Our starting design is a nanobody that sits against HicA, the toxin of a toxin-antitoxin pair from Acidobacteriaceae, holding it mainly through CDR2 and CDR3. The structures here are computed, not measured, so every effect on binding is a prediction.

Here is the target: MKVPRSVNGIDFANHLIRRWHFVELRQTGSHIIVRTETPSRRTLSIPAHKPLRSGTFQDLLDDVAHHKGLSREDVLRDL

And here is the starting nanobody: QVQLQESGGGLVQTGGSLRLSCKASGRTSSINTTAWSRQAPGKQREFVASIRWSDGFTYYSGSVKGRFTVSRDNAKETVYLQMNDLKPEDSAVYYCAAIVLEPSGTLLKRIAYWGRGTQVTVSS

Predicted complex (target, then binder):
């Protein structure tokens, strides 16, 4: 896996929308709310920080990977 | 702006196979992804499989993984769903959708164009 670089919250949200079947529900102040229906319904709250704190990014990445049945590398593909 | 036509549905015995087609027309150059979904009577529409047009990346629901294969023929702007080892619980109306992504401020807006569906019935 390529070592993660700084990732903005908006860029990660758009990556999930583009690649992983997420839709944006709303942006509430400092967070972007996205949801996927696949494989089941799950909602994420992504801080709109520039960049995301490393720990926050790792937690969000692991959440998506676990929910989708993917590796971290899969989720990050073409980020 | 994008029109879709499904075909290939029908009646098949348990363990059998069908191949569905989804032909796209209109502004097909804007399509990011084609997705298959299905809806059985009294149930919510559920995701089945998808294929990204740019690179052919595929993704499957757990219930069909290993039995169904999605593929694309760029020359005909047609996406296929090969369904093998069919079970009665696979019976549903199958829909294809073309996913177009449009900028909306700083975020992408996901727009889906749906076909009218094709019936698949798996007898026991």
């Amino acid at each position: 896996m390529k070592v993660p670089r700084s990732v903005n919250g908006i860029d990660f949200a758009n990556h999930l929308i583009r690649r992983w079947h997420f839709v944006e529900l709303r942006q509430t102040g400092s967070h972007i709310i996205v949801r996927t229906e696949t494989p089941s319904r799950r909602t994420l709250s992504i801080p709109a920080h520039k960049p995301l704190r490393s720990g926050t990014f790792q937690d969000l990445l692991d959440d998506v990977a676990h929910h989708k049945g993917l590796s971290r590398e899969d989720v990050l593909r073409d980020l | 702006q994008v029109q879709l036509q499904e075909s290939g549905g029908g009646l098949v015995q348990t363990g059998g196979s069908l191949r569905l087609s989804c032909k796209a027309s209109g502004r097909t150059s804007s399509i990011n992804t084609t997705a298959w979904s299905r809806q059985a009577p009294g149930k919510q529409r559920e995701f089945v499989a998808s294929i990204r047009w740019s690179d052919g990346f595929t993704y499957y629901s757990g219930s069909v993984k290993g039995r169904f294969t999605v593929s694309r023929d760029n020359a005909k702007e047609t996406v296929y769903l090969q369904m093998n080892d069919l079970k009665p619980e696979d019976s549903a109306v199958y829909y294809c959708a073309a996913i177009v992504l449009e900028p909306s401020g700083t975020l992408l807006k996901r727009i889906a164009y749906w076909g009218r569906g094709t019936q698949v019935t798996v007898s026991s």

Numbering runs sequentially along each chain, with no antibody scheme. From CDR2, S50, R52, D55, F57 and Y59 meet the target's R19, W20, H21, K68 and R77, while framework residue F47 rests on the target's T38. From CDR3, L101, T106 and L108 lie along the target helix bearing I10, N14 and R18, and L107 and R110 reach its strand residues V23, E24 and I32. Every substitution is in the nanobody, and each design is built on, and compared with, the best design so far.

We begin with S50→G/L108→V. S50 hydrogen-bonds to the target's H21, while L108 lies against its N14 and R18 and makes a backbone hydrogen bond to N14. The design ranks about level with the start, which we keep. Glycine gives up the H21 bond, while valine retains the backbone bond and adds the target's I17. With contacts also shifting elsewhere, losses and gains may cancel.

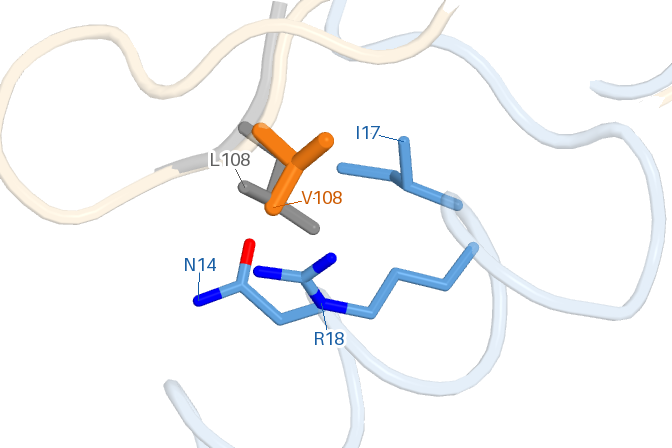
L108→V, with the old side chain gray, the new one orange, and target residues N14, I17 and R18 blue. The close-ups each come from a single predicted structure, whose polar contacts are dashed; the text goes by what most predictions agree on, which may be fewer bonds.

Next comes W53→S, at a CDR2 tryptophan that has no lasting contact with the target. The ranking is essentially unchanged, and we stay with the start. Serine does not engage the target either, which suggests that the large ring is dispensable.

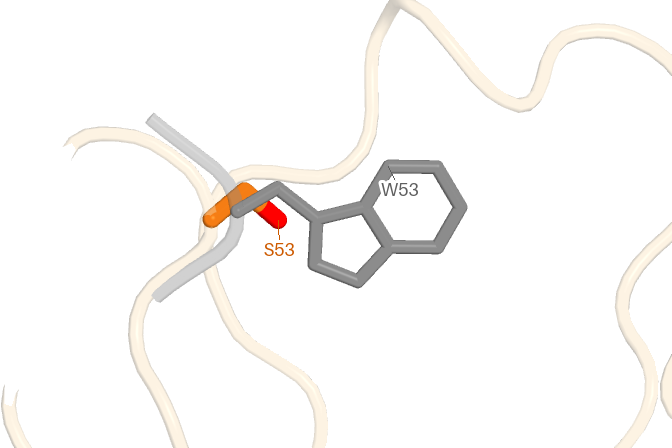
W53→S, with no target residue near enough to draw.

In CDR3, R110→Y replaces an arginine that leans on the target's V23. This design scores far below the start. It has no reliable placement on the target, so we cannot read its contacts. Perhaps a broad, rigid ring fits poorly where a flexible chain can adjust.

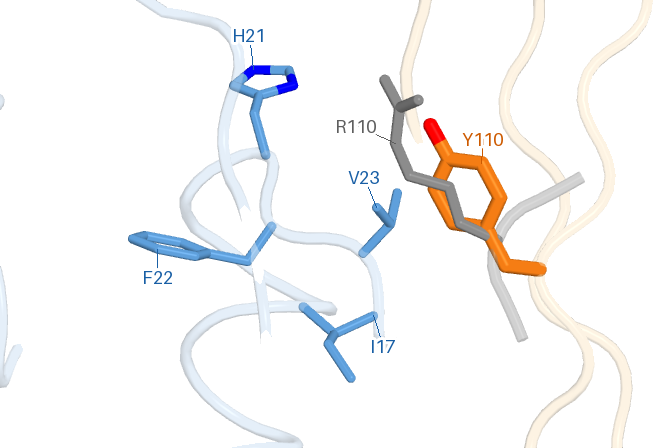
R110→Y, overlaid on the earlier pose beside target residues I17, H21, F22 and V23.

Now take D55→R/F57→M. D55 forms a salt bridge with the target's R77, close to its D78, and F57 covers its W20 and R77. The calculation disfavors the pair and leaves the pose uncertain. Reversing the charge may set arginine against arginine, and methionine lacks the flat face of a ring; either could be responsible.

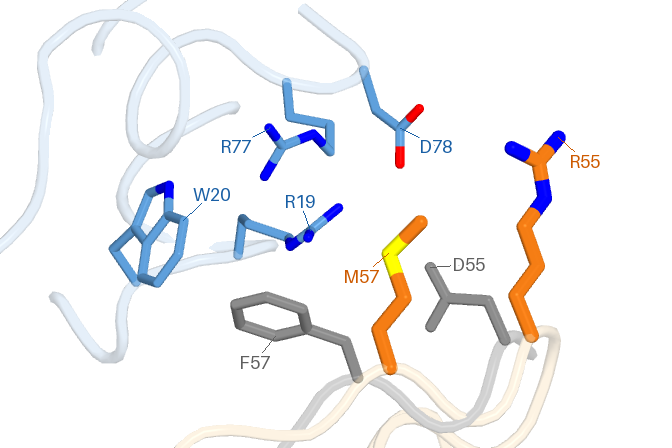
D55→R/F57→M near target residues R19, W20, R77 and D78.

S50→T/L107→S changes both the serine bonded to the target's H21 and the leucine lying across its E24 and I32. The result ranks far worse, with no dependable pose. Losing leucine's nonpolar surface is a plausible cause, though threonine's extra methyl group might also crowd its site.

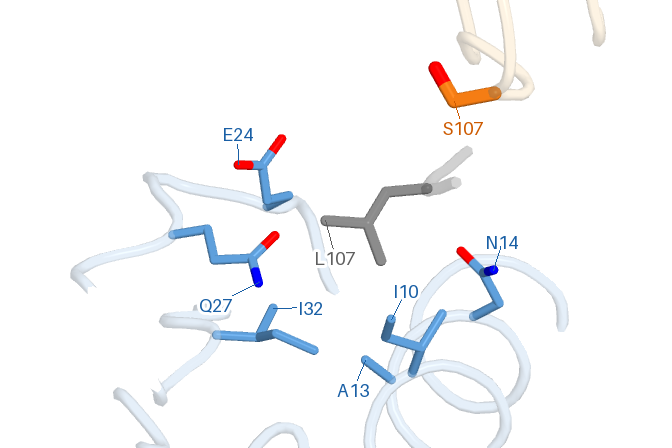
L107→S, overlaid on the earlier pose near target residues E24, Q27 and I32.

At the same two positions, facing the same partners, we have S50→A/L107→F. It scores below the start, and its placement is again unclear. Phenylalanine is still hydrophobic, so shape may matter at 107, but alanine also removes the hydroxyl at 50, and we cannot separate the two effects.

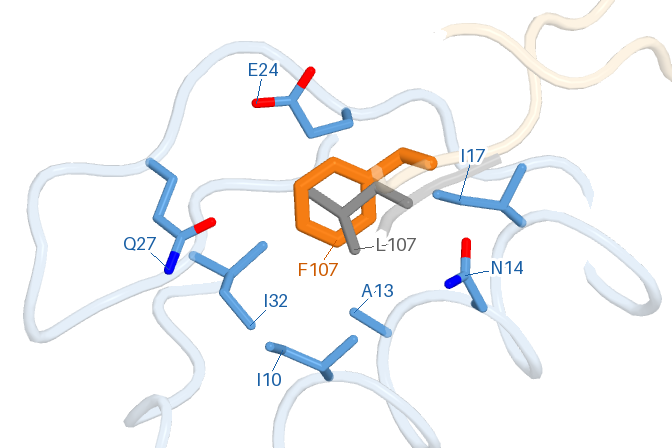
L107→F among target residues I10, N14, E24 and I32.

Consider Y59→S/L101→D. Y59 hydrogen-bonds to the backbone of the target's K68, and L101 rests against its R18. The combination is strongly disfavored by the calculation, and no trustworthy pose emerges. You might expect aspartate to suit an arginine, but leucine may be using the hydrocarbon part of that side chain. Serine, meanwhile, is probably too short to replace tyrosine's bond.

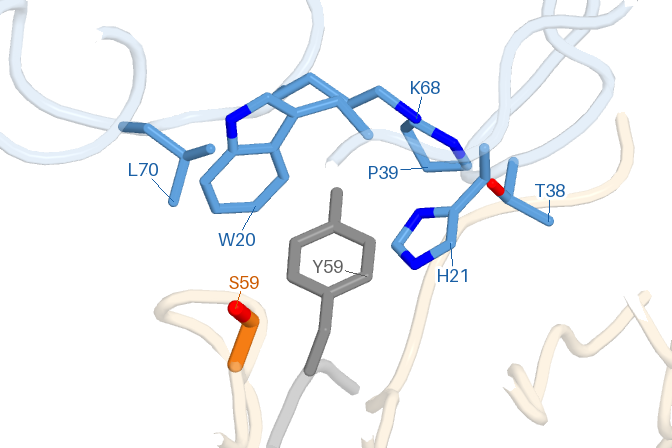
Y59→S with target residues T38, P39, K68 and L70.

W53→S/R110→P takes the tryptophan with no lasting contact together with the arginine on the target's V23. This ranks better and becomes the best design so far, so both substitutions carry forward. S53 remains out of contact, while P110 touches the target's I17 as well as V23. Since W53→S alone makes little difference, proline is the likely contributor. Its compact ring seems to suit those nonpolar residues, and it may also steady the loop.

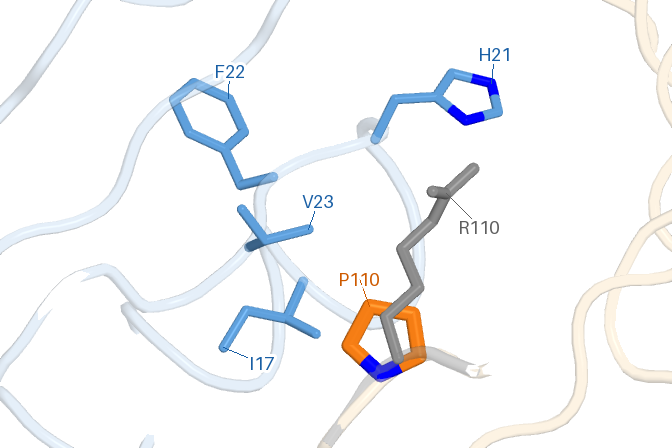
R110→P beside target residues I17, H21, F22 and V23.

On that background we try F57→S/L101→E. Here F57 lies on the target's W20, and L101 on its R18. The design scores far below its parent and cannot be placed with confidence. Two hydrophobic contacts turn polar at once, which probably costs more than any attraction between glutamate and R18 repays.

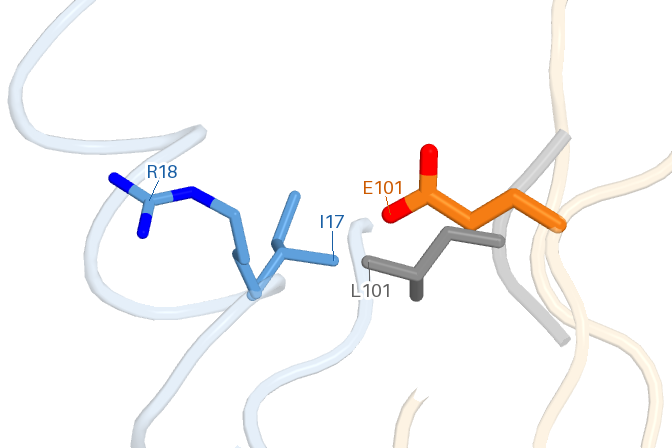
L101→E, overlaid on the earlier pose by target residues I17 and R18.

Over in CDR1, T33→I changes a threonine that only grazes the target's H21. The calculation favors it, and we carry it forward. Isoleucine now sits firmly against H21. It keeps threonine's branched shape but is longer and nonpolar, so it plausibly closes a small gap beside the histidine ring.

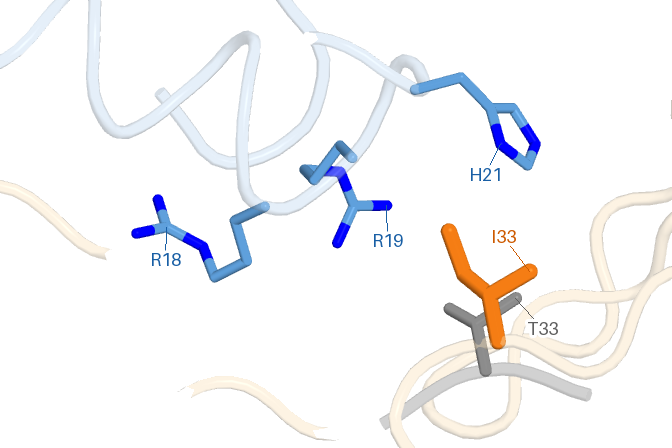
T33→I next to target residues R18, R19 and H21.

Then comes I33→T/L108→M, which reverts the residue on the target's H21 and changes the leucine on its N14 and R18. It ranks far worse. Threonine again only brushes H21, and methionine keeps the backbone bond to N14 but loses the side-chain packing. A bond from the nanobody's N32 to the backbone of the target's R18 also disappears. Looser packing at both positions is the likely explanation.

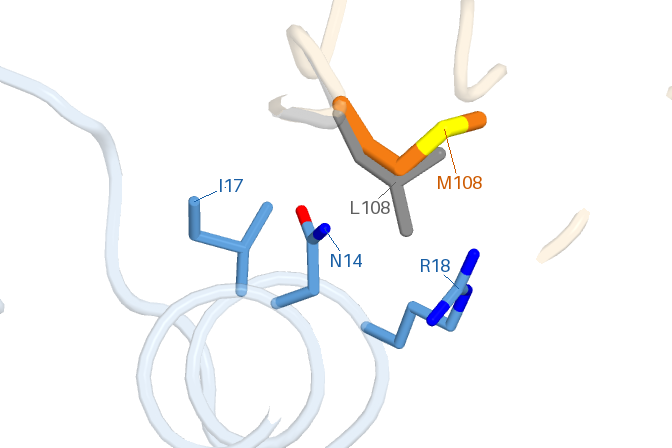
L108→M against target residues N14, I17 and R18.

L101→Y/L108→G replaces both leucines that meet the target's R18, the second of which also meets N14. This pair is heavily disfavored, with no reliable pose to inspect. Glycine removes a side chain and may loosen the loop, while tyrosine may be too bulky for its place on the helix.

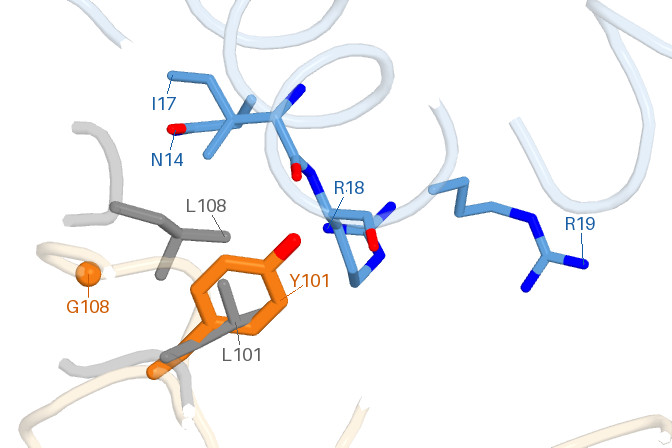
L101→Y/L108→G, overlaid on the earlier pose with target residues N14, I17, R18 and R19.

With I33→Q/D55→Q, we change the isoleucine on the target's H21 and the aspartate, which at this stage forms a salt bridge with its R19. The outcome falls far below the best design so far, and the pose is unresolved. Neutral glutamine cannot make that salt bridge, and its polar amide may be a poor replacement for isoleucine.

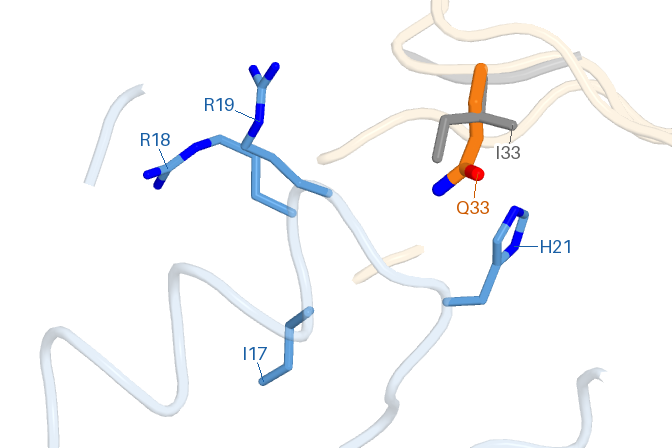
I33→Q, overlaid on the earlier pose near target residues R18, R19 and H21.

Now look at Y59→F/L107→R. Y59 bonds to the backbone of the target's K68 and lies against K68 and L70, while L107 covers its E24 and I32. This design ranks worse. Yet R107 keeps both contacts and adds a salt bridge to E24 and a hydrogen bond to the target's Q27. F59, lacking the hydroxyl, loses the backbone bond and touches the target's T38, P39 and K68. That loss, or the cost of partly burying a charge, may outweigh the new polar contacts.

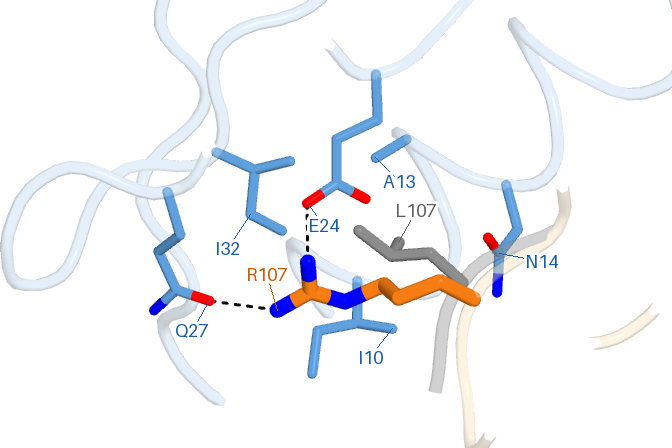
L107→R with target residues E24, Q27 and I32.

S54→P/P110→R alters a serine that skims the target's R19 and the proline on its I17 and V23. The calculation strongly disfavors it. The restored arginine actually touches I17, H21 and V23, and hydrogen-bonds to H21 and the I17 backbone, so its contacts do not explain the drop. P54 has no lasting contact, and the nanobody's N32 and R52 lose their bonds to the target backbone. Proline may distort CDR2, while its removal may loosen CDR3.

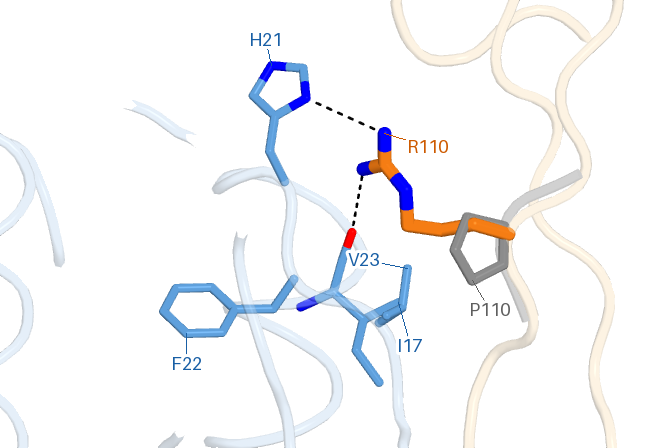
P110→R beside target residues I17, H21, F22 and V23.

In Y59→L/L101→I, the original residues are the tyrosine on the target's K68 and L70 and the leucine on its R18. The pair scores below the best design so far. I101 keeps R18 and adds the target's I17, but L59 scarcely reaches K68 and L70 and loses the backbone bond. The missing tyrosine is a reasonable suspect, although the nanobody's N32 also loses its bond to R18.

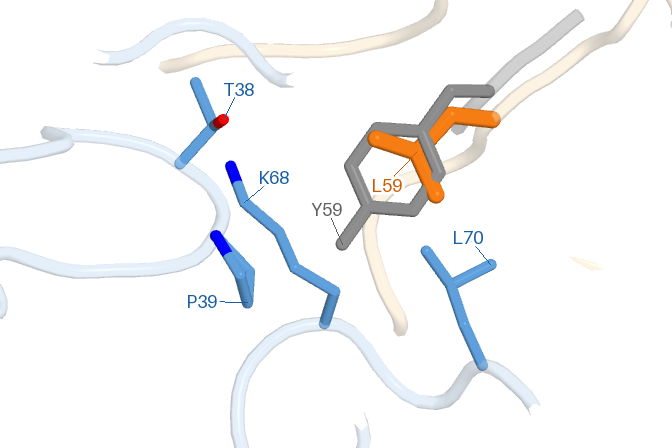
Y59→L near target residues T38, P39, K68 and L70.

L107→S/P110→F changes the leucine on the target's E24 and I32 and the proline on its I17 and V23. It ranks far worse, without a convincing pose. This echoes the earlier designs with serine at 107 or an aromatic ring at 110, and either feature could be at fault.

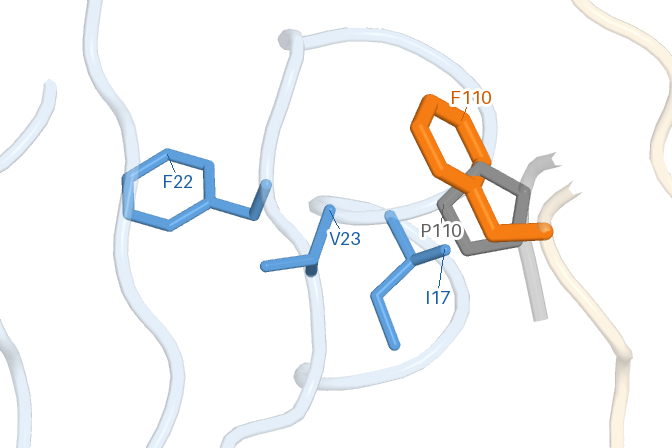
P110→F, overlaid on the earlier pose by target residues I17, F22 and V23.

We turn to R52→I/T106→R. R52 lies against the target's R19 and bonds to its backbone, bringing two positive charges close. T106 touches the target's I10 and makes a backbone bond to its N14. The design scores far above its parent, and both substitutions are kept. I52 still rests on R19, giving up the hydrogen bond but removing the like-charge pairing, and the nanobody's F57 gains the target's D74 and R77. R106 preserves threonine's contacts, though it approaches the target's positive K50. Relief of repulsion at 52 is the more obvious explanation, but neither substitution is tested alone.

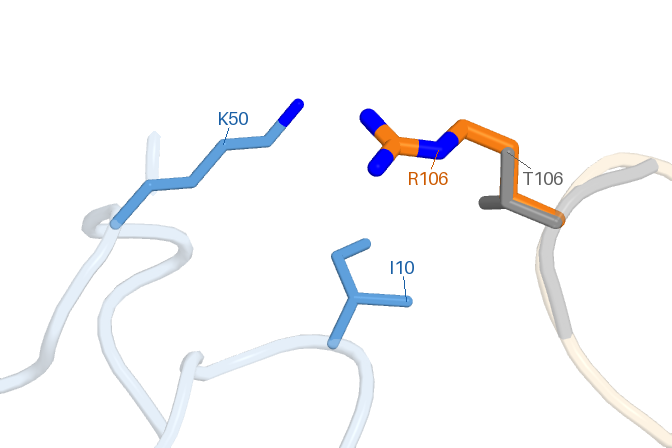
T106→R with target residues I10 and K50.

That design is the best overall. It carries T33→I/R52→I/W53→S/T106→R/R110→P, ranks far better than the start, and has a confidently predicted interface.

Its sequence is: QVQLQESGGGLVQTGGSLRLSCKASGRTSSINITAWSRQAPGKQREFVASIISSDGFTYYSGSVKGRFTVSRDNAKETVYLQMNDLKPEDSAVYYCAAIVLEPSGRLLKPIAYWGRGTQVTVSS

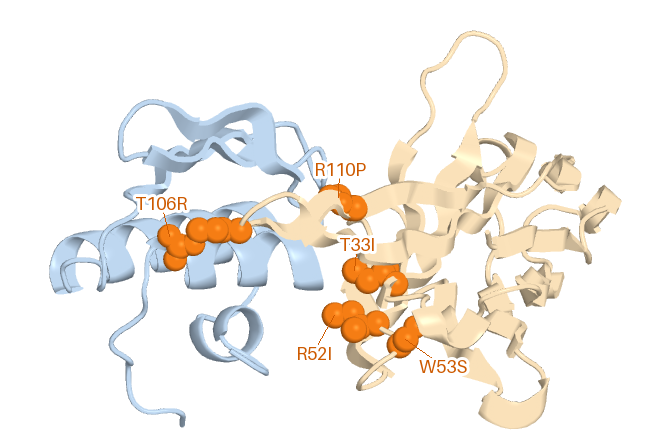
The whole final complex, with the target pale blue, the nanobody pale orange, and side chains that differ from the start as orange spheres.

So what does this target want from a binder? The predictions favor compact, nonpolar side chains around its arginine-bearing helix and the residues beside it: isoleucine at 33 against the target's R19 and H21, isoleucine at 52 against R19, leucine at 101 against R18, and proline at 110 against I17 and V23. The evidence is cleanest for 33 and 110. They also favor keeping leucine at 107 over the target's E24 and I32, and the backbone bonds from 106 and 108 to its N14, with leucine or perhaps valine at 108.

In CDR2, the favored design keeps aspartate at 55 to pair with the target's R19 and R77, phenylalanine at 57 over its W20, and tyrosine at 59 to reach its K68 backbone. Position 53 needs no large ring, and the hydrogen bond from 50 may be negotiable.

The predictions disfavor an aromatic ring at 110, and designs that put polar residues at 33, 57, 101 or 107, remove the acid at 55, or replace the tyrosine at 59. Most of those lessons come from paired substitutions, so hold them loosely, and judge any new hydrogen bond or salt bridge together with the packing and charges around it.